# Reading the interface of a HupH minibinder

The target is the HupH protein from Bradyrhizobium.

Target sequence: MVALPDGSLAQIRESVHAGIWRVRIGTEPAHEYVEVGAIPQIVRRAATDLTSTELLIDTPPDGAMNVQPVLAEIRERASVWQFCMNAHVINLTLLPMSVVDLTFLQQSLGNGPVQLMLRGYGACRVQATGTRNVWSVQFFNSTDNIILDTVEVGGVPIVALAADEDFQDSAGRVQEILEAYFT

Starting binder sequence: DRAIAREFERLIARLLREYKQALAEGKESPEAVYRYYDGEMTKAARRYRRRMKPSQAANATQEDWRDFWN

A model of the two together, with the target as the first chain:
Amino acid sequence: MVALPDGSLAQIRESVHAGIWRVRIGTEPAHEYVEVGAIPQIVRRAATDLTSTELLIDTPPDGAMNVQPVLAEIRERASVWQFCMNAHVINLTLLPMSVVDLTFLQQSLGNGPVQLMLRGYGACRVQATGTRNVWSVQFFNSTDNIILDTVEVGGVPIVALAADEDFQDSAGRVQEILEAYFT
Amino acid sequence: DRAIAREFERLIARLLREYKQALAEGKESPEAVYRYYDGEMTKAARRYRRRMKPSQAANATQEDWRDFWN
Repeated sequence: MVALPDGSLAQIRESVHAGIWRVRIGTEPAHEYVEVGAIPQIVRRAATDLTSTELLIDTPPDGAMNVQPVLAEIRERASVWQFCMNAHVINLTLLPMSVVDLTFLQQSLGNGPVQLMLRGYGACRVQATGTRNVWSVQFFNSTDNIILDTVEVGGVPIVALAADEDFQDSAGRVQEILEAYFT
Repeated sequence: DRAIAREFERLIARLLREYKQALAEGKESPEAVYRYYDGEMTKAARRYRRRMKPSQAANATQEDWRDFWN
């Protein structure tokens, strides 16, 4: 799901061939197309256009003993991050984060325009926060419990992208299929 | 399949136990312990993610393309 600047929603789905995406924008009328790439462009545009470059860090409530340094690190890394730089990952699972810490962190980062579910035999959730270049990446077990929880400062998280090797294979396969059916 | 997801969960659980033990032993700085185990968890997550997204173009059929559109 991707929120767009005009208030409409886009749905994206990756095919069994990595790097081939079905995109559906709106509902009446729905506009649908296929895009080949690491991720549909609307994901990058929404994450840029519908997020704030400013991260305000209020005083944490009692019980939020560890969140302020995390927010300060996120803000510092986001302020210097540029395209083509490696992402900076903060592993929340390894930090002594209480429920109050995590709630305040989520509230401070805000809700963003992108939510992706990567499914296999478990699930990975990739969410843009309301803060530009700040993403939530969470891995779940088969019973829907979070087992690895991270915040990532950078562009679209690599886990959401089609791998270059897989992407090249899929692009070649689509070309063959199209040629077989339309020649 | 489900075995791949259970393998990943077990690996993350083991790394977390080792991390907590290393912190309790106090032989290395907390920052160094964090960096090591974060690195190991990141490697595990990347390996797991590659197994979540199969690159199996050879398995596609006409019905798979119809389902993709519908």

Every structure and every effect on binding described here comes from computation rather than experiment.

## 1. p.Glu9Asn

Binder Glu9, in helix 1, hydrogen-bonds to target Asn141 and rests against Ile147. Would p.Glu9Asn bind more weakly than the starting design, or more strongly?

Prediction: More weakly, most likely. Asn9 still touches both target residues but loses the hydrogen bond, perhaps because it is shorter. The starting design remains the running best.

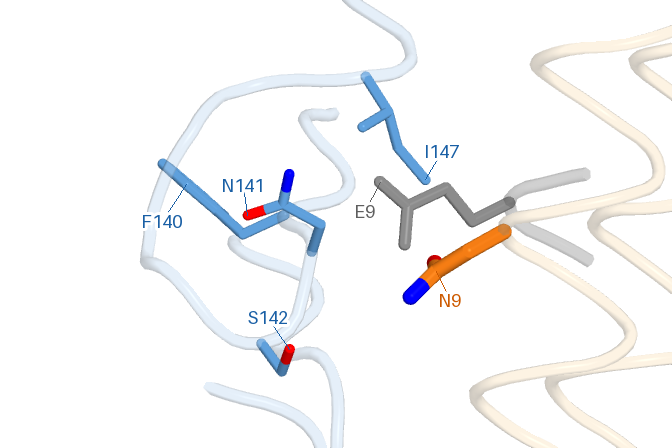
The p.Glu9Asn swap near target Asn141 and Ile147, with the old side chain gray, the new one orange and target residues blue. The close-ups each come from a single predicted structure, whose polar contacts are dashed; only those that persist from model to model count as bonds in the text.

## 2. p.Met41His + p.Tyr48Ser

In binder helix 2, Met41 touches target Leu94 and Leu148, while Tyr48 meets target Phe139 and hydrogen-bonds to the Gly122 backbone. How does p.Met41His + p.Tyr48Ser bind compared with the running best?

Prediction: Far more weakly, with no reliable placement on the target. Losing hydrophobic contact is a plausible cause, though this mutant cannot separate the swaps.

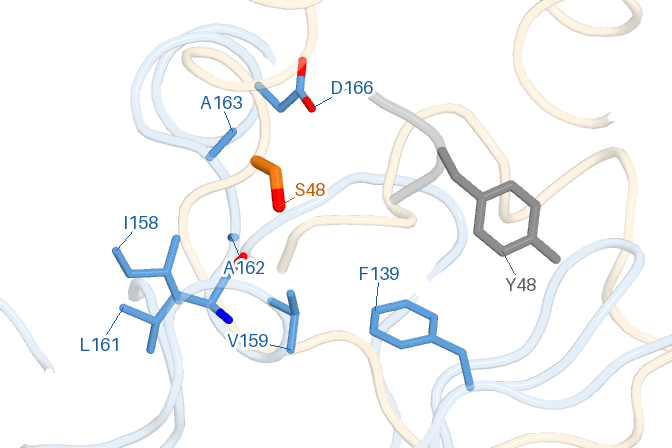
The p.Tyr48Ser swap, overlaid on the earlier pose, near target Phe139 and Val159.

## 3. p.Ala57Thr

The backbone of binder Ala57, in helix 2, hydrogen-bonds to target Arg173. What is the expected effect of p.Ala57Thr?

Prediction: It should enhance binding, and the mutant becomes the running best. The binder shifts, leaving Thr57 just grazing target Leu118 and Arg119. These faint contacts do not explain the gain.

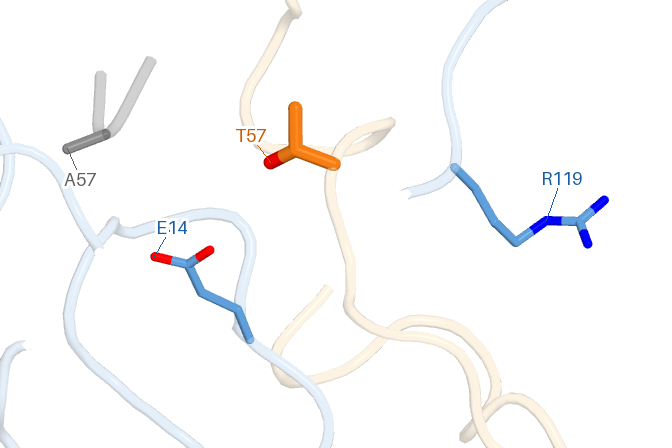
The p.Ala57Thr swap near target Glu14 and Arg119, with the old binder overlaid on the new pose.

## 4. p.Pro54Arg

Binder Pro54, in helix 2, lies against target Val16. Is the binder improved by p.Pro54Arg?

Prediction: It appears so, and the swap is kept. The binder shifts again, and Arg54 forms a salt bridge with target Glu165. Charge pairing probably helps, and removing a proline may also steady the helix.

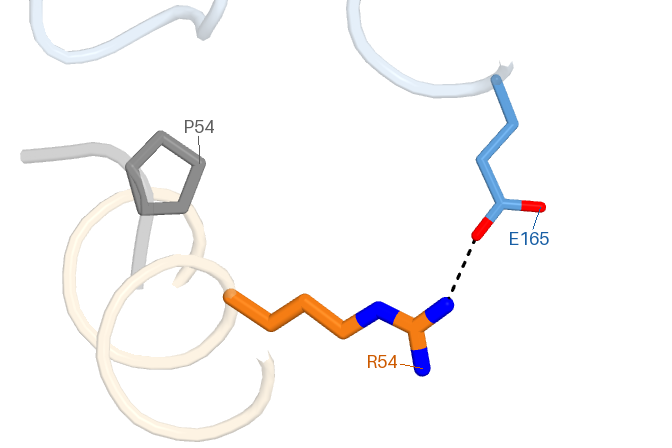
The p.Pro54Arg swap near target Glu165, with the old binder overlaid on the new pose.

## 5. p.Glu9Ala

Binder Glu9 still hydrogen-bonds to target Asn141 and touches Ile147. Does p.Glu9Ala leave binding unchanged?

Prediction: No, modelled binding drops sharply, and no dependable pose emerges. Alanine lacks both glutamate's polar tip and its reach, which may explain why it fares worse than asparagine, which at least kept contact.

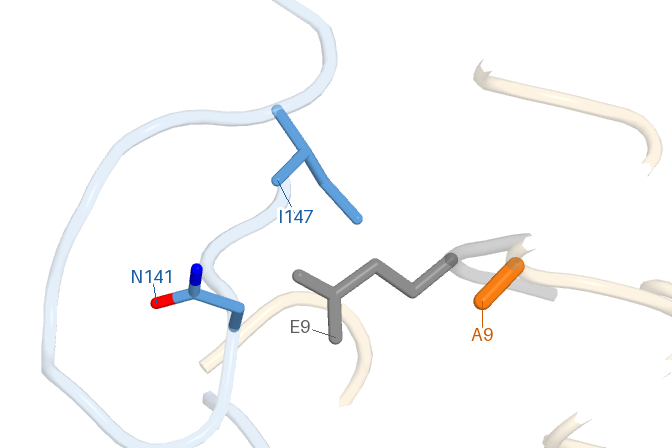
The p.Glu9Ala swap, overlaid on the earlier pose, near target Asn141 and Ile147.

## 6. p.Tyr37Gln + p.Asp38Lys

In binder helix 2, Tyr37 brushes target Leu94 and Asp38 sits against target Asn91. Would p.Tyr37Gln + p.Asp38Lys bind more weakly than the running best, or more strongly?

Prediction: Much more weakly, most likely, and the binder's position becomes uncertain. A long, positive lysine may fit poorly beside target Asn91, but losing the tyrosine ring could also matter.

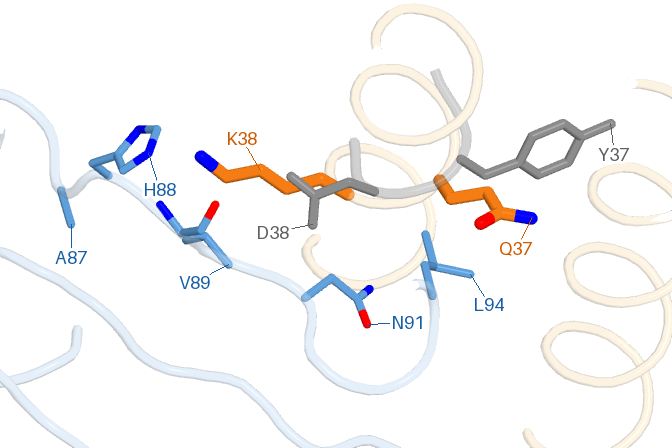
The p.Tyr37Gln + p.Asp38Lys swaps, overlaid on the earlier pose, near target Val89, Asn91 and Leu94.

## 7. p.Lys53Arg

Binder Lys53, in helix 2, forms a salt bridge with target Glu14. How does p.Lys53Arg compare with the running best?

Prediction: It binds about equally, so Lys53 stays. Arginine preserves the bridge and adds contact with target Ala18, suggesting that either positive side chain serves here.

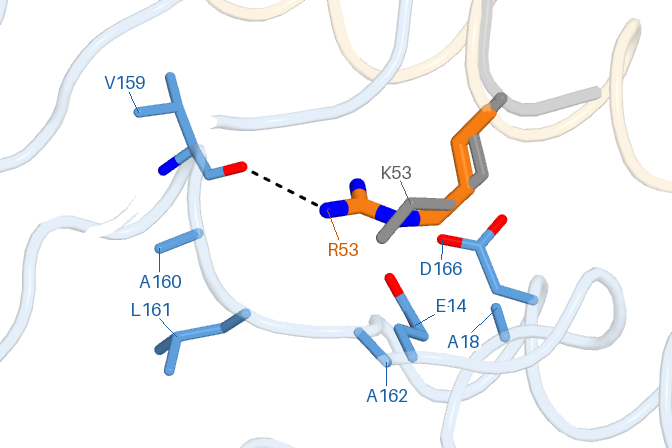
The p.Lys53Arg swap near target Glu14 and Ala18.

## 8. p.Phe68Leu

Binder Phe68, in helix 3, nestles among target Glu14, Ser15, Ile20, Trp21 and Arg22, and its backbone hydrogen-bonds to target Arg13 and Arg22. What effect is expected from p.Phe68Leu?

Prediction: It should diminish binding. Leu68 touches only target Ser15 and Arg22, and those backbone bonds disappear. The broad aromatic ring seems to fill this site in a way that leucine, although hydrophobic, cannot.

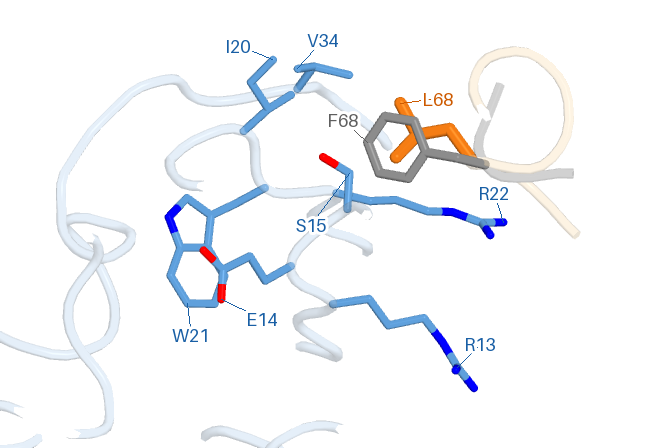
The p.Phe68Leu swap near target Ser15, Ile20, Trp21 and Arg22.

## 9. p.Tyr19Ser + p.Asp38Pro

Binder Tyr19, in helix 1, leans on target Leu94 and hydrogen-bonds to its backbone, while binder Asp38 touches target Asn91. Is the binder improved by p.Tyr19Ser + p.Asp38Pro?

Prediction: It appears not; computed binding worsens greatly, with no trustworthy pose. Serine probably cannot reach target Leu94, and proline may distort helix 2. Either could be responsible.

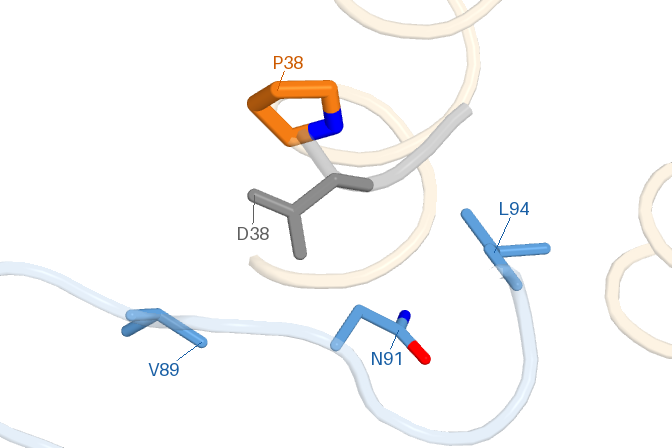
The p.Asp38Pro swap, overlaid on the earlier pose, near target Val89, Asn91 and Leu94.

## 10. p.Arg54Lys + p.Phe68Asn

Binder Arg54 pairs with target Glu165, and binder Phe68 occupies the site around target Ile20 and Trp21. Does p.Arg54Lys + p.Phe68Asn leave binding unchanged?

Prediction: No, modelled binding falls steeply. Lys54 makes no lasting contact, and Asn68 holds only target Arg13. The earlier leucine mutant suggests that losing the ring contributes, although the missing salt bridge may add to the cost.

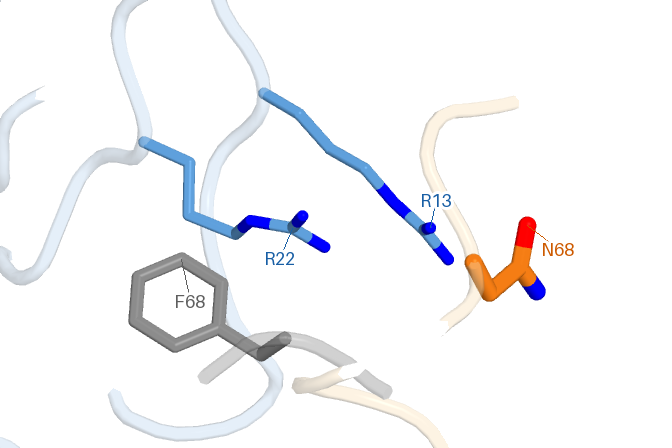
The p.Phe68Asn swap near target Arg13 and Arg22, with the old binder overlaid on the new pose.

## 11. p.Leu16Phe

Binder Leu16, in helix 1, touches target Thr93. Would p.Leu16Phe bind more weakly than the running best, or more strongly?

Prediction: Probably neither; they are roughly equal, and Leu16 stays. Phe16 reaches target Leu94 as well as Thr93, so extra hydrophobic bulk seems tolerated but unrewarded.

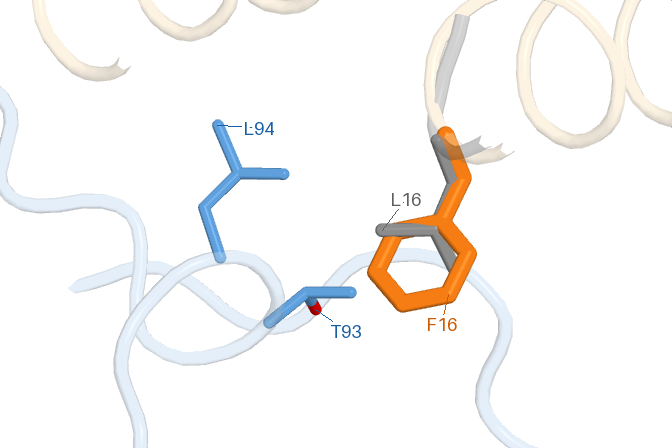
The p.Leu16Phe swap near target Thr93 and Leu94.

## 12. p.Asp38Asn + p.Met52Glu

In binder helix 2, Asp38 contacts target Asn91 and Met52 contacts target Gly120. How does p.Asp38Asn + p.Met52Glu bind compared with the running best?

Prediction: More tightly, and both swaps are carried forward. Asn38 hydrogen-bonds to target Asn91 and the Val89 backbone. Glu52 stays against target Gly120 and hydrogen-bonds to the Tyr121 backbone. Asparagine can donate hydrogen bonds where charged aspartate cannot, and glutamate accepts them readily, so either swap could be helping.

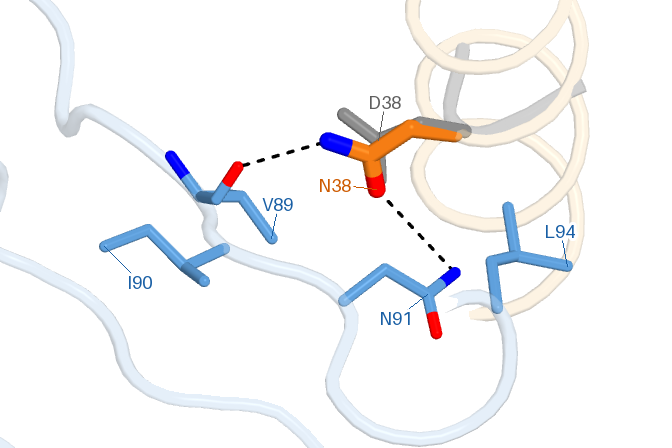
The p.Asp38Asn swap near target Val89 and Asn91.

## 13. p.Arg49Phe

Binder Arg49, in helix 2, lies along target Leu118, Phe139 and Val159 and hydrogen-bonds to the Arg119 backbone. What should p.Arg49Phe do to binding?

Prediction: It is expected to weaken it. Phe49 touches target Cys124 and Phe139 but gives up the other contacts. Arginine probably suits this site by combining a long, flexible stem with a polar tip.

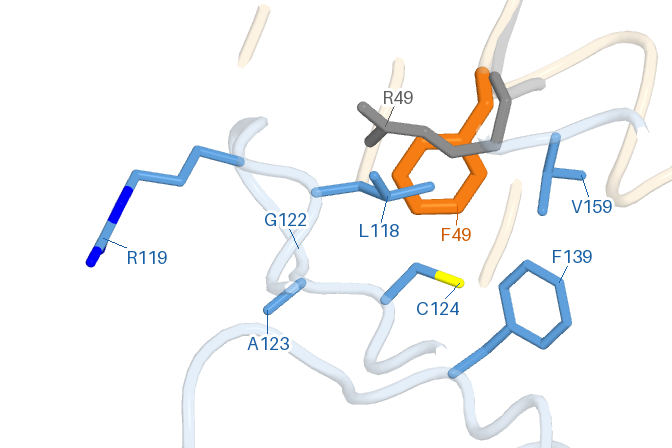
The p.Arg49Phe swap near target Leu118, Arg119, Cys124 and Phe139.

## 14. p.Asn38Ser + p.Thr57Leu

Binder Asn38 hydrogen-bonds to target Val89 and Asn91, and binder Thr57 now bonds to the backbone of target Val16. Is the binder improved by p.Asn38Ser + p.Thr57Leu?

Prediction: It appears not; little changes, and neither swap is kept. Ser38 only skims the target, while Leu57 trades its hydrogen bond for contact with target His17 and Asp169. The lost bonds may be dispensable, or a gain may offset a loss.

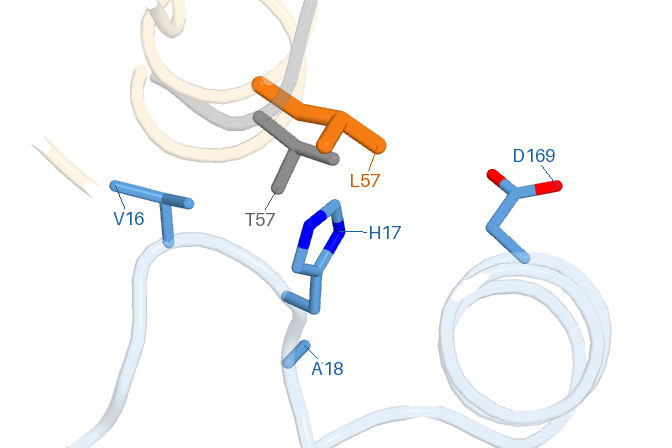
The p.Thr57Leu swap near target Val16, His17 and Asp169.

## 15. p.Asn38Arg

Binder Asn38 retains its hydrogen bonds to target Val89 and Asn91. Does p.Asn38Arg leave binding unchanged?

Prediction: No, computed binding goes far down. Arg38 merely touches target Val89. Farther along the helix, binder Arg49 loses its bond to target Arg119, and binder Arg54 its salt bridge, by now with target Asp166. Since the serine-containing mutant is tolerated, bulk or positive charge seems a likelier cause than the lost Asn38 bonds alone.

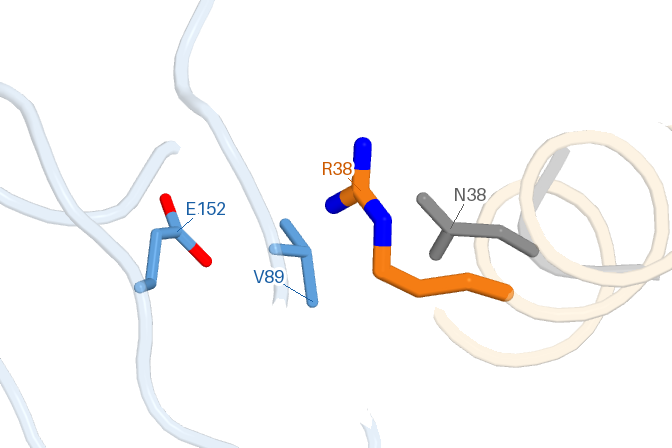
The p.Asn38Arg swap near target Val89 and Glu152, with the old binder overlaid on the new pose.

## 16. p.Met41Asn

Binder Met41 rests against target Leu94 and Leu148. Would p.Met41Asn bind more weakly than the running best, or more strongly?

Prediction: Far more weakly, most likely, and the mutant cannot be placed reliably. These leucines probably need a nonpolar partner, which would also fit the earlier mutant carrying histidine here.

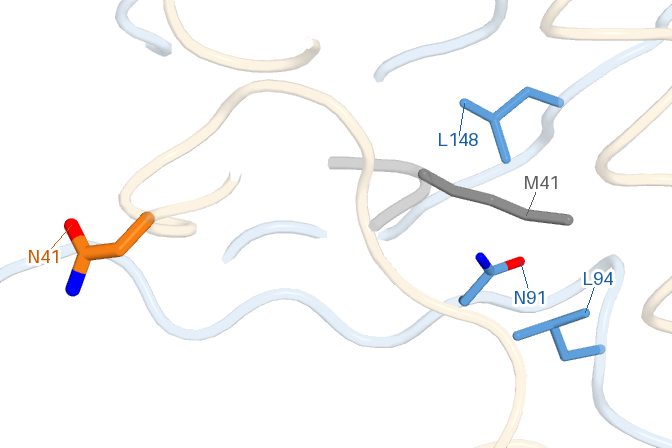
The p.Met41Asn swap, overlaid on the earlier pose, near target Leu94 and Leu148.

## 17. p.Arg2Lys + p.Gln56Tyr

Binder Arg2, in helix 1, touches target Tyr121, and binder Gln56, in helix 2, hydrogen-bonds to the backbone of target Arg119. How does p.Arg2Lys + p.Gln56Tyr compare with the running best?

Prediction: It binds about as well, and neither swap is kept. Lys2 still touches target Tyr121, while Tyr56 meets target Val16 and hydrogen-bonds to Arg119. Each may simply be doing its predecessor's job.

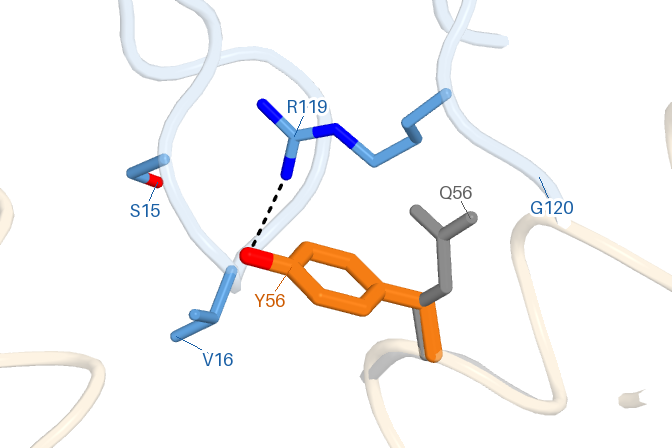
The p.Gln56Tyr swap near target Val16 and Arg119.

## What HupH wants from a binder

The overall best is mutant 12, carrying p.Asp38Asn + p.Met52Glu + p.Pro54Arg + p.Ala57Thr. It is predicted to bind far better than the starting design, with a confidently modelled interface.

Final binder sequence: DRAIAREFERLIARLLREYKQALAEGKESPEAVYRYYNGEMTKAARRYRRREKRSQTANATQEDWRDFWN

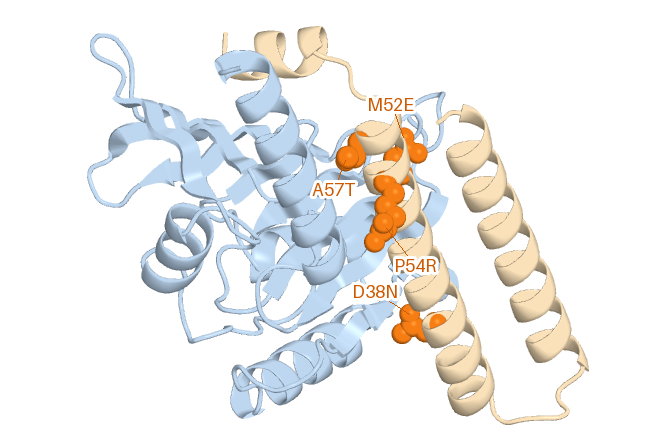
The final complex, with the target pale blue, the binder pale orange and side chains that differ from the start as orange spheres.

The predictions favor hydrophobic anchors on the binder: Met41 against target Leu94 and Leu148, and aromatic Phe68 beside target Ile20 and Trp21. They also favor long side chains with polar tips, namely Glu9 reaching target Asn141 and Arg49 reaching the backbone of target Arg119. Binder Tyr19 and Tyr48 look worth keeping, though neither is changed alone. Binder Phe8, Tyr34, Trp65 and Trp69 also line the interface but are untested.

Along binder helix 2, the favored design offers a positive residue at 53 to target Glu14 and Arg54 to target Glu165 or Asp166. Threonine is preferred to alanine at binder position 57, and Asn38 with Glu52 helps as a pair, both bonding to the target's backbone.

The predictions argue against shortening binder residue 9, making 41 polar, replacing Arg49 with phenylalanine or removing the ring at 68. At binder position 38 they disfavor arginine, and possibly lysine and proline. Added contact alone, as at binder positions 16 and 53, need not bring a predicted gain.